# Editing a minibinder against a DUF3237 family protein

The target was a DUF3237 family protein from Betaproteobacteria.

Target sequence: MSTMTSTAPMSTTPSSDRPTPRRLDGMRFDGVVLECGKTSGDADTISFADGRFRSSACDRYGYSDGAYTATESEGGIAFEAETESAKYGKLLWRGVVRGPRLDGTLTMMRDGQPAGEKWVLAGRV

Starting binder sequence: MSEEEVEKEVERILDRLEEANRSGSEFDKEDAIDAIAEALASRGVPDEERYSRYLERADRLEGAIARMFFRSVVDSAIERARELLQ

Computed backbone of the complex, before any changes:
Amino acid sequence: MSTMTSTAPMSTTPSSDRPTPRRLDGMRFDGVVLECGKTSGDADTISFADGRFRSSACDRYGYSDGAYTATESEGGIAFEAETESAKYGKLLWRGVVRGPRLDGTLTMMRDGQPAGEKWVLAGRV
Amino acid sequence: MSEEEVEKEVERILDRLEEANRSGSEFDKEDAIDAIAEALASRGVPDEERYSRYLERADRLEGAIARMFFRSVVDSAIERARELLQ
Repeated sequence: MSTMTSTAPMSTTPSSDRPTPRRLDGMRFDGVVLECGKTSGDADTISFADGRFRSSACDRYGYSDGAYTATESEGGIAFEAETESAKYGKLLWRGVVRGPRLDGTLTMMRDGQPAGEKWVLAGRV
Repeated sequence: MSEEEVEKEVERILDRLEEANRSGSEFDKEDAIDAIAEALASRGVPDEERYSRYLERADRLEGAIARMFFRSVVDSAIERARELLQ
């Protein structure tokens, strides 16, 4: 006579899309937002906390923080975030964190799509 | 509209956007885009020199985000003018 005993191990399955928005939480970068072709721009502090991205240079324009996604890649962590101001519209932020360095771009959104020239975001811990 | 009248109308609207950005007062982004686009479409899409001149006005604004916003308004207005002419 066989004995029926069933024990299911606990398993935790990550999301199928892989983004883990908390991957960069706690990091802060001092840097700049630069127009393409310029040698100076706006000083900025980029921070990731509680699953959200913030650019301090945007505070005076009424931007709040926005949710970010992050994907591990070879050599770094790629991120994407949207921030919004009722007056100035949405900004799309994309970049990569490699160790103490952040490199990325900033683009204005138009009709739900990034549009126009990409501006440079650069920072260091 | 004559070419000079179009130029004055576009400059008037851009002046108002610059002032609103500096003062923090209200403005309607879509109304500005539409007004510029209609003025431009009356004479055709601006040539490269005029387009560059409108974009370069953003240099009057302090702050990267303000300049980015201003350039976005100019670009959107030119695209909308192209749509009006199709």

Every structure and binding outcome here was computed, and none was measured.

## M68E

Under M68E, the predicted interface became weaker. The binder's Met68, on helix 4, had nestled against target Leu106, Met108 and Trp119. Of these, glutamate kept only Met108, while adding a salt bridge to target Lys118. That charge pair was probably poor compensation for lost hydrophobic packing.

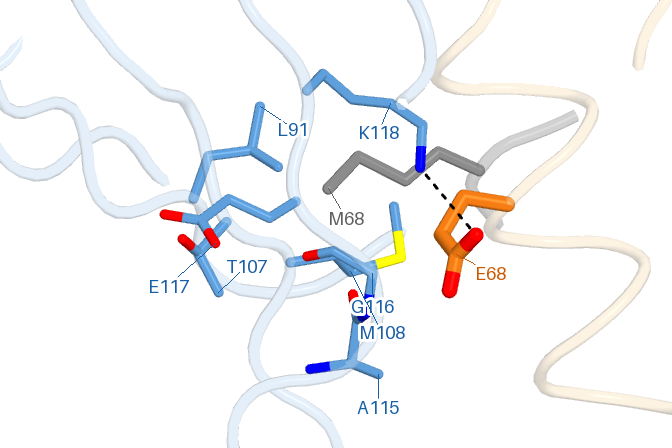
M68E near target Met108 and Lys118, with the old side chain gray, the new one orange and target residues blue. Only one of the repeated predictions is pictured each time, with dashes for its possible hydrogen bonds; some don't hold up in repeat predictions, and the text doesn't count them.

## R71E

Predicted affinity for the R71E variant went down. The binder's Arg71, also on helix 4, had formed a salt bridge with target Glu35. Glutamate put like charges together there, a likely penalty, and binder Ala64 and Met68 lost contact with target Trp119.

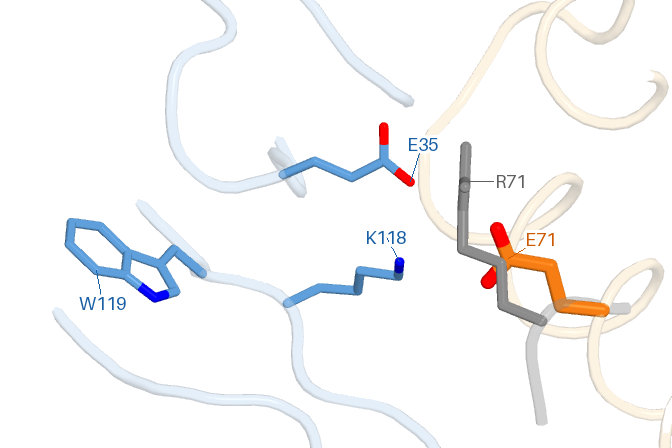
R71E with target Glu35, Lys118 and Trp119.

## E79D

With E79D, the binder was expected to bind about as tightly, so the start remained the baseline. Either acid reached from helix 4 to form a salt bridge with target Arg110, suggesting that the shorter side chain sufficed.

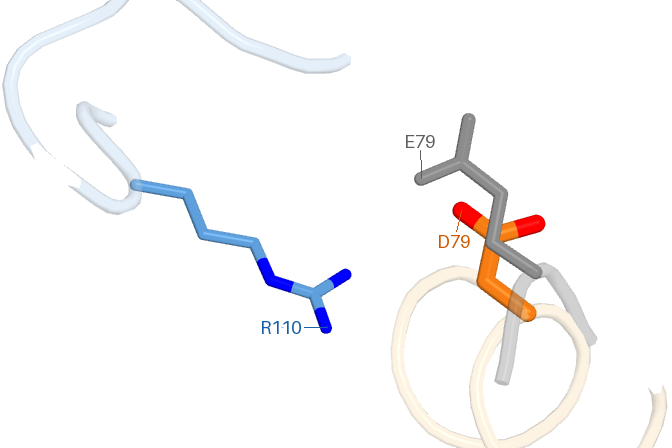
E79D beside target Arg110.

## G63K

The G63K edit greatly worsened predicted binding. The binder's Gly63, in the loop before helix 4, had only grazed target Asp42. The variant could not be placed reliably on the target, so no contacts explained the loss. The loop may have needed glycine's small size or backbone freedom.

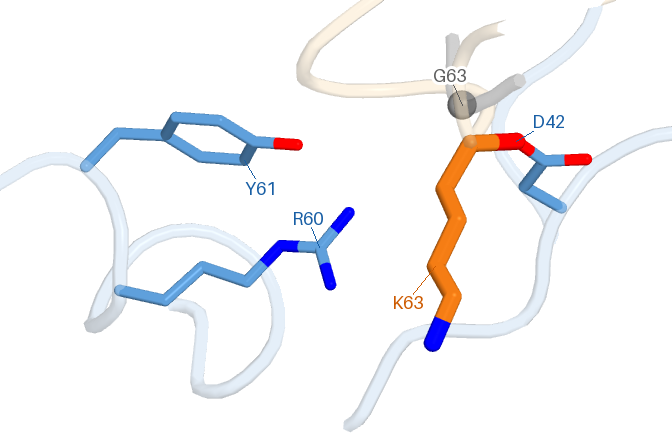
G63K near target Asp42, Arg60 and Tyr61.

## D75L

Under D75L, the modelled interface became much stronger, and this variant became the baseline. The binder's Asp75, on helix 4, had scarcely reached target Arg110, whereas leucine rested against target Glu117. Replacing an acid near another acid with a nonpolar side chain plausibly helped. Target Arg110 also changed partners, leaving binder Glu79 for Glu30 and Ile33.

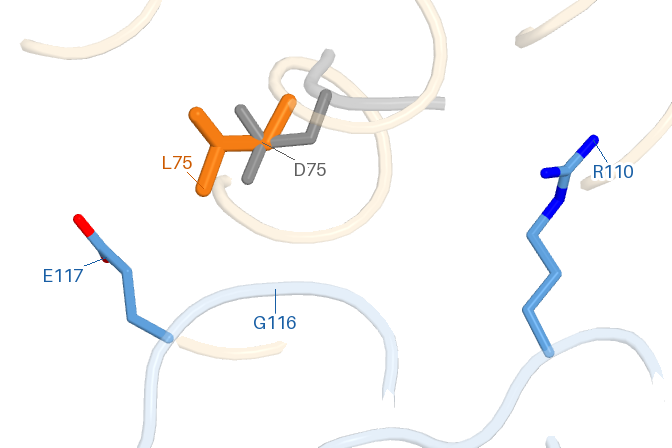
D75L with target Arg110, Gly116 and Glu117.

## L75M

Predicted affinity for the L75M variant fell sharply. Methionine kept leucine's contact with target Glu117 and added Gly116, while binder Ala64 lost target Val33. These small shifts did not explain so large a drop, though branched leucine may have fitted better than flexible methionine.

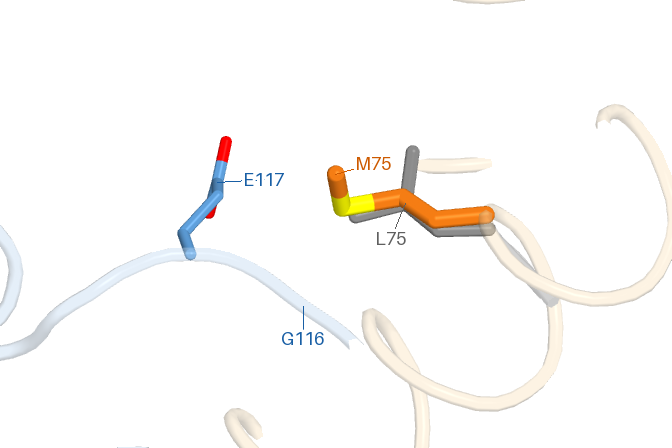
L75M beside target Gly116 and Glu117.

## R71N

With R71N, the binder was expected to bind far less tightly. In this baseline, binder Arg71 formed salt bridges with target Glu35 and Glu117; the short, neutral asparagine merely brushed target Trp119. Hydrogen bonds from binder Asn21 and Ser25 to target Tyr88 and Lys87 also vanished, so the cost may have extended beyond the missing charge.

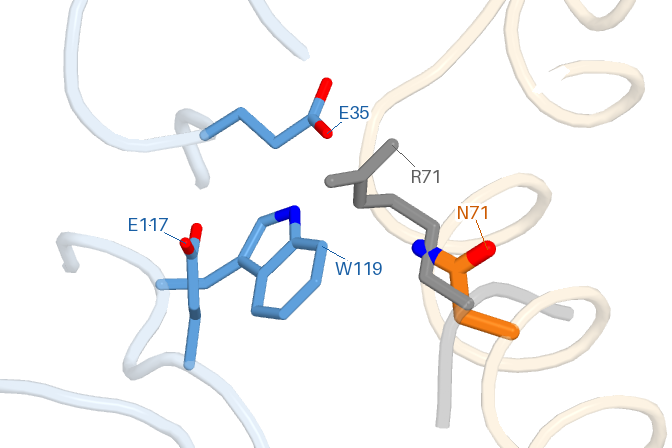
R71N with target Glu35, Glu117 and Trp119.

## A66T and R71P

Together, A66T and R71P greatly worsened predicted binding. On helix 4, binder Ala66 had touched target Tyr61, and Arg71 had paired with target Glu35 and Glu117. The variant had no dependable bound arrangement. Proline may have disrupted the helix, but neither edit was tested alone.

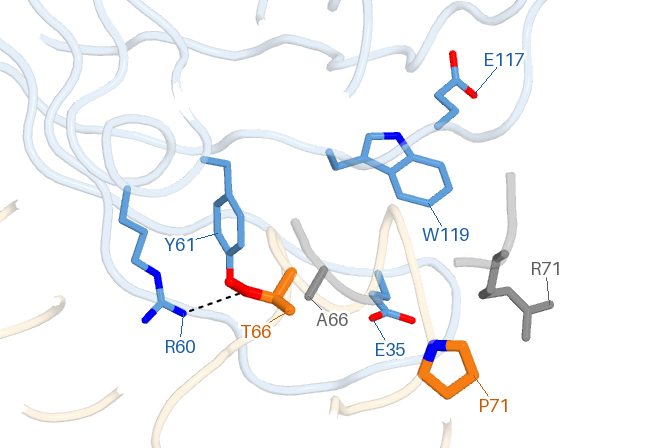
A66T and R71P near target Glu35, Tyr61 and Glu117.

## E30G

Under E30G, the computed interface became weaker. The binder's Glu30, on helix 2, had lain against target Arg110 in a salt bridge. Glycine made no lasting contact, and binder Ser72, Leu75 and Ser76 lost contacts too. Because glycine tends to destabilize helices, it may have loosened this whole region.

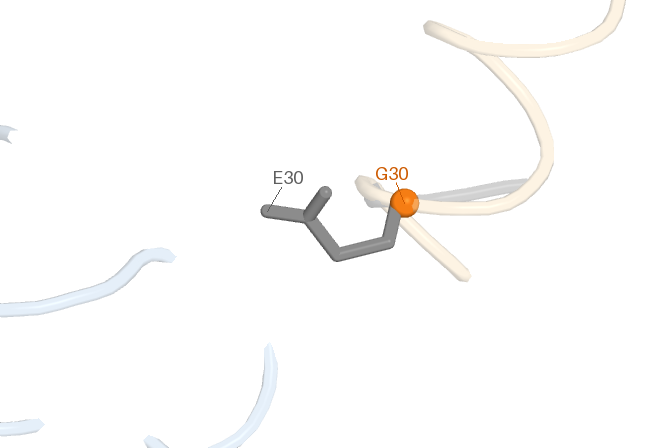
E30G, with the old binder laid onto the new pose and no target residue close enough to draw.

## A64H

Predicted affinity for the A64H variant stayed about the same, and the edit was not kept. At the start of helix 4, histidine retained alanine's packing against target Val33, Asp42 and Trp119 and added Ala57. Its backbone hydrogen bond went to target Tyr61 instead of Asp42. The site apparently accommodated bulk without rewarding it.

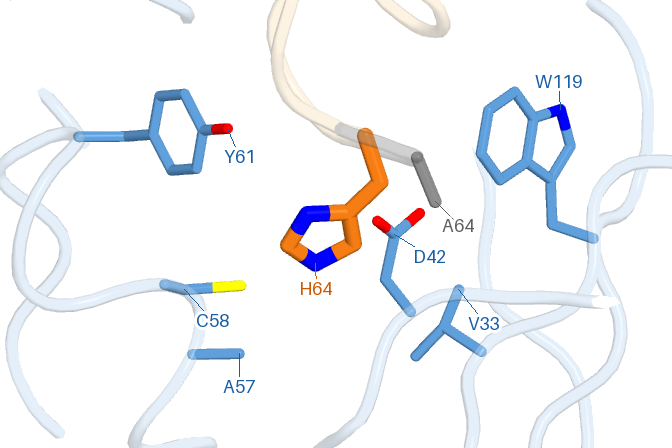
A64H among target Val33, Asp42, Ala57, Tyr61 and Trp119.

## S25G and F69I

With S25G and F69I, the binder was expected to bind more tightly, and both edits entered the baseline. Binder loop residue 25 kept its backbone hydrogen bond to target Lys87. On helix 4, Phe69 had contacted target Tyr88 and Met108, while Ile69 contacted Tyr88 and Tyr61.

Binder Arg22 and Lys29 gained hydrogen bonds to target Arg60 and Tyr88, respectively, although binder Glu30 lost its salt bridge. A more flexible loop, a better hydrophobic fit or both could have produced the gain.

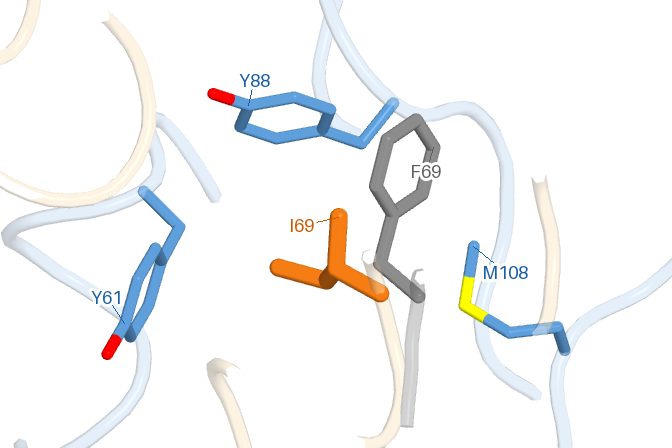
F69I with target Tyr61, Tyr88 and Met108.

## I65Y

The I65Y edit left predicted binding essentially unchanged and was not retained. The binder's Ile65, on helix 4, had sat among target Val33, Asp42, Ala57, Cys58 and Tyr61. Tyrosine gave up Asp42, reached target Trp93 and Leu106, and hydrogen-bonded to target Asp44 and Ser55. The cost of taking its hydroxyl out of water may have offset these additions.

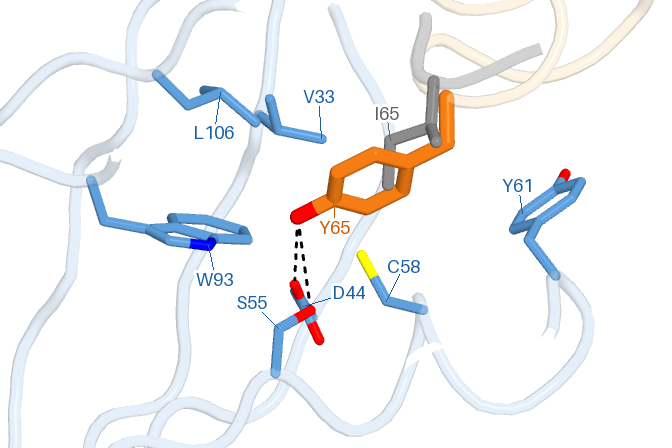
I65Y among target Asp44, Ser55, Tyr61, Trp93 and Leu106.

## R71A

Under R71A, the predicted interface became neither clearly stronger nor weaker, and the baseline kept arginine. Here binder Arg71 had paired only with target Glu117, and alanine made no persistent contact. That salt bridge therefore seemed dispensable. The earlier losses at this position probably depended on the replacement residue, the surrounding design or both.

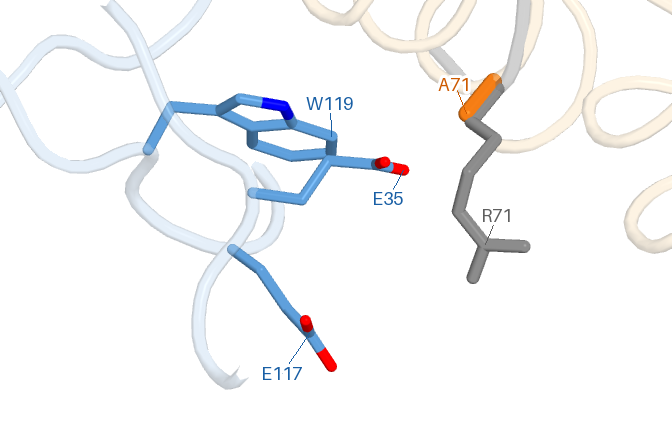
R71A near target Glu35, Glu117 and Trp119.

## I65F

Predicted affinity for the I65F variant held roughly steady, so isoleucine stayed. Phenylalanine preserved isoleucine's contacts and extended to target Trp93 and Leu106, while binder Ala66 lost target Tyr61. As with tyrosine, filling more of this pocket brought no evident advantage.

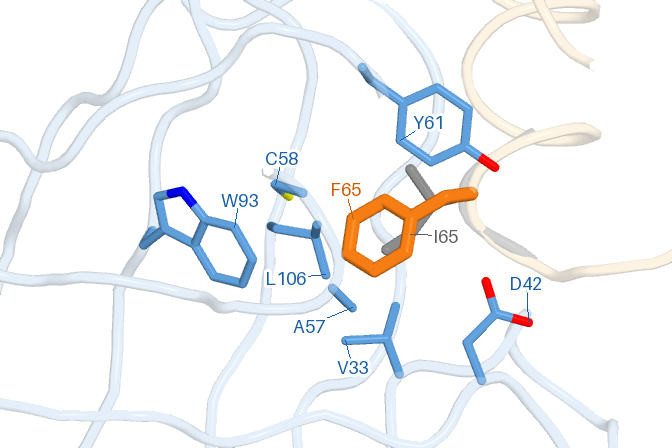
I65F among target Val33, Tyr61, Trp93 and Leu106.

## K29A

With K29A, the binder was expected to bind more tightly, giving a new baseline. On helix 2, alanine lost lysine's hydrogen bond to the backbone of target Tyr88, but still packed against that residue and kept the backbone-to-backbone bond with target Lys87. Binder Ile33 and Ser72 gained contacts with target Arg110, while binder Glu79 lost its link to it. Removing a long, positive side chain may have let that arginine settle more favorably.

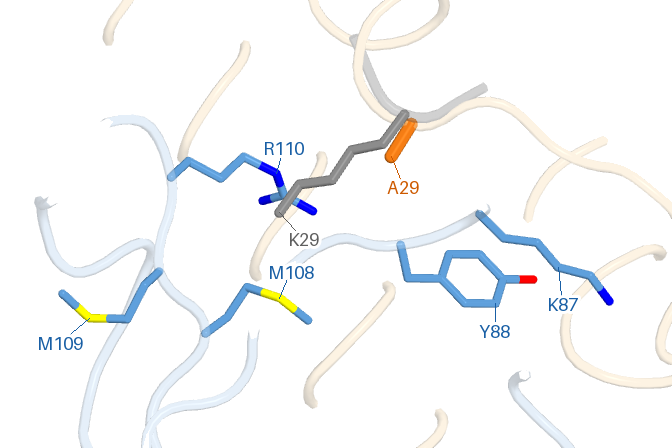
K29A with target Lys87, Tyr88 and Arg110.

## I69D and S72Q

Combining I69D and S72Q made predicted binding much worse. On helix 4, binder Ile69 had leaned on target Tyr61 and Tyr88, while Ser72 had touched target Met108 and Ala115 and hydrogen-bonded to Arg110. The variant's placement was uncertain. Either a charge between aromatic rings or crowding by glutamine could have been responsible.

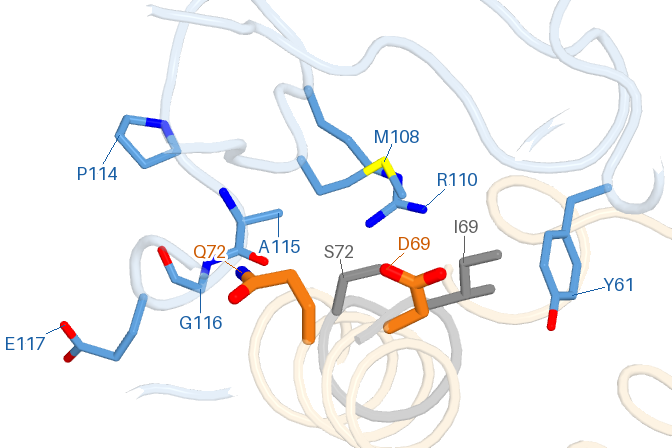
I69D and S72Q laid onto the earlier design's pose, near target Tyr61, Met108, Arg110 and Ala115.

## I65E and M68L

Under I65E and M68L, the modelled interface became far weaker. Binder Ile65 had occupied the pocket by target Val33 and Tyr61, and Met68 had contacted target Leu91, Leu106 and Trp119. No trustworthy complex emerged. Burying glutamate seemed the likelier problem, but its effect could not be separated from leucine's.

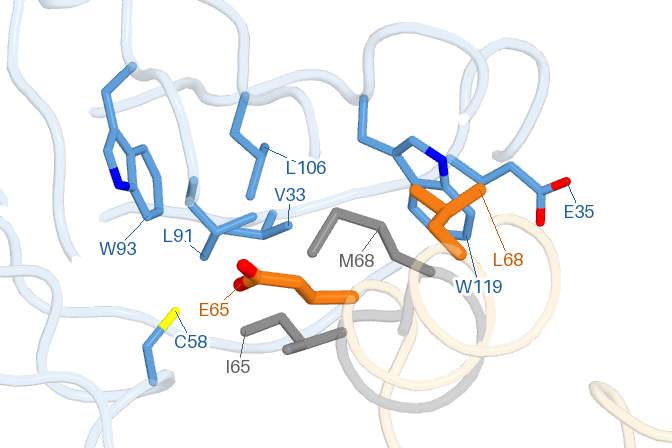
I65E and M68L laid onto the earlier design's pose, near target Val33, Leu91, Leu106 and Trp119.

## S25G, K29A, F69I and D75L together

The best design in the series carried S25G, K29A, F69I and D75L. It ranked far above the start and had a confidently predicted interface.

Final binder sequence: MSEEEVEKEVERILDRLEEANRSGGEFDAEDAIDAIAEALASRGVPDEERYSRYLERADRLEGAIARMIFRSVVLSAIERARELLQ

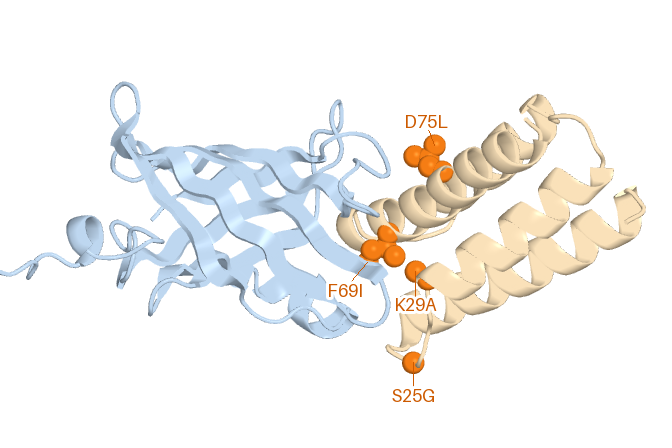
The whole final complex, with the target pale blue, the binder pale orange and side chains that differ from the start as orange spheres.

## What this target wants from a binder

The predictions favored a hydrophobic face on binder helix 4: isoleucine or an aromatic residue at 65 by target Val33 and Tyr61, methionine at 68 against target Leu106 and Trp119, and isoleucine at 69 against target Tyr61 and Tyr88, though Ile69 was introduced only alongside Gly25. At binder position 75, beside target Glu117, they strongly preferred leucine to aspartate or methionine.

Around that face, they favored small binder residues, Gly63 before the helix and Ala29 by target Lys87 and Tyr88, but glutamate over glycine at 30. The best design also kept Ser72 beside target Arg110. Binder position 64 tolerated histidine, 79 tolerated aspartate, and 71 tolerated alanine in place of arginine in the baseline where it was tried.

The predictions argued against lysine at binder position 63, glutamate at 68, and glutamate or asparagine at 71. Acids at 65 or 69 and proline at 71 also looked worth avoiding, although that evidence came only from paired edits.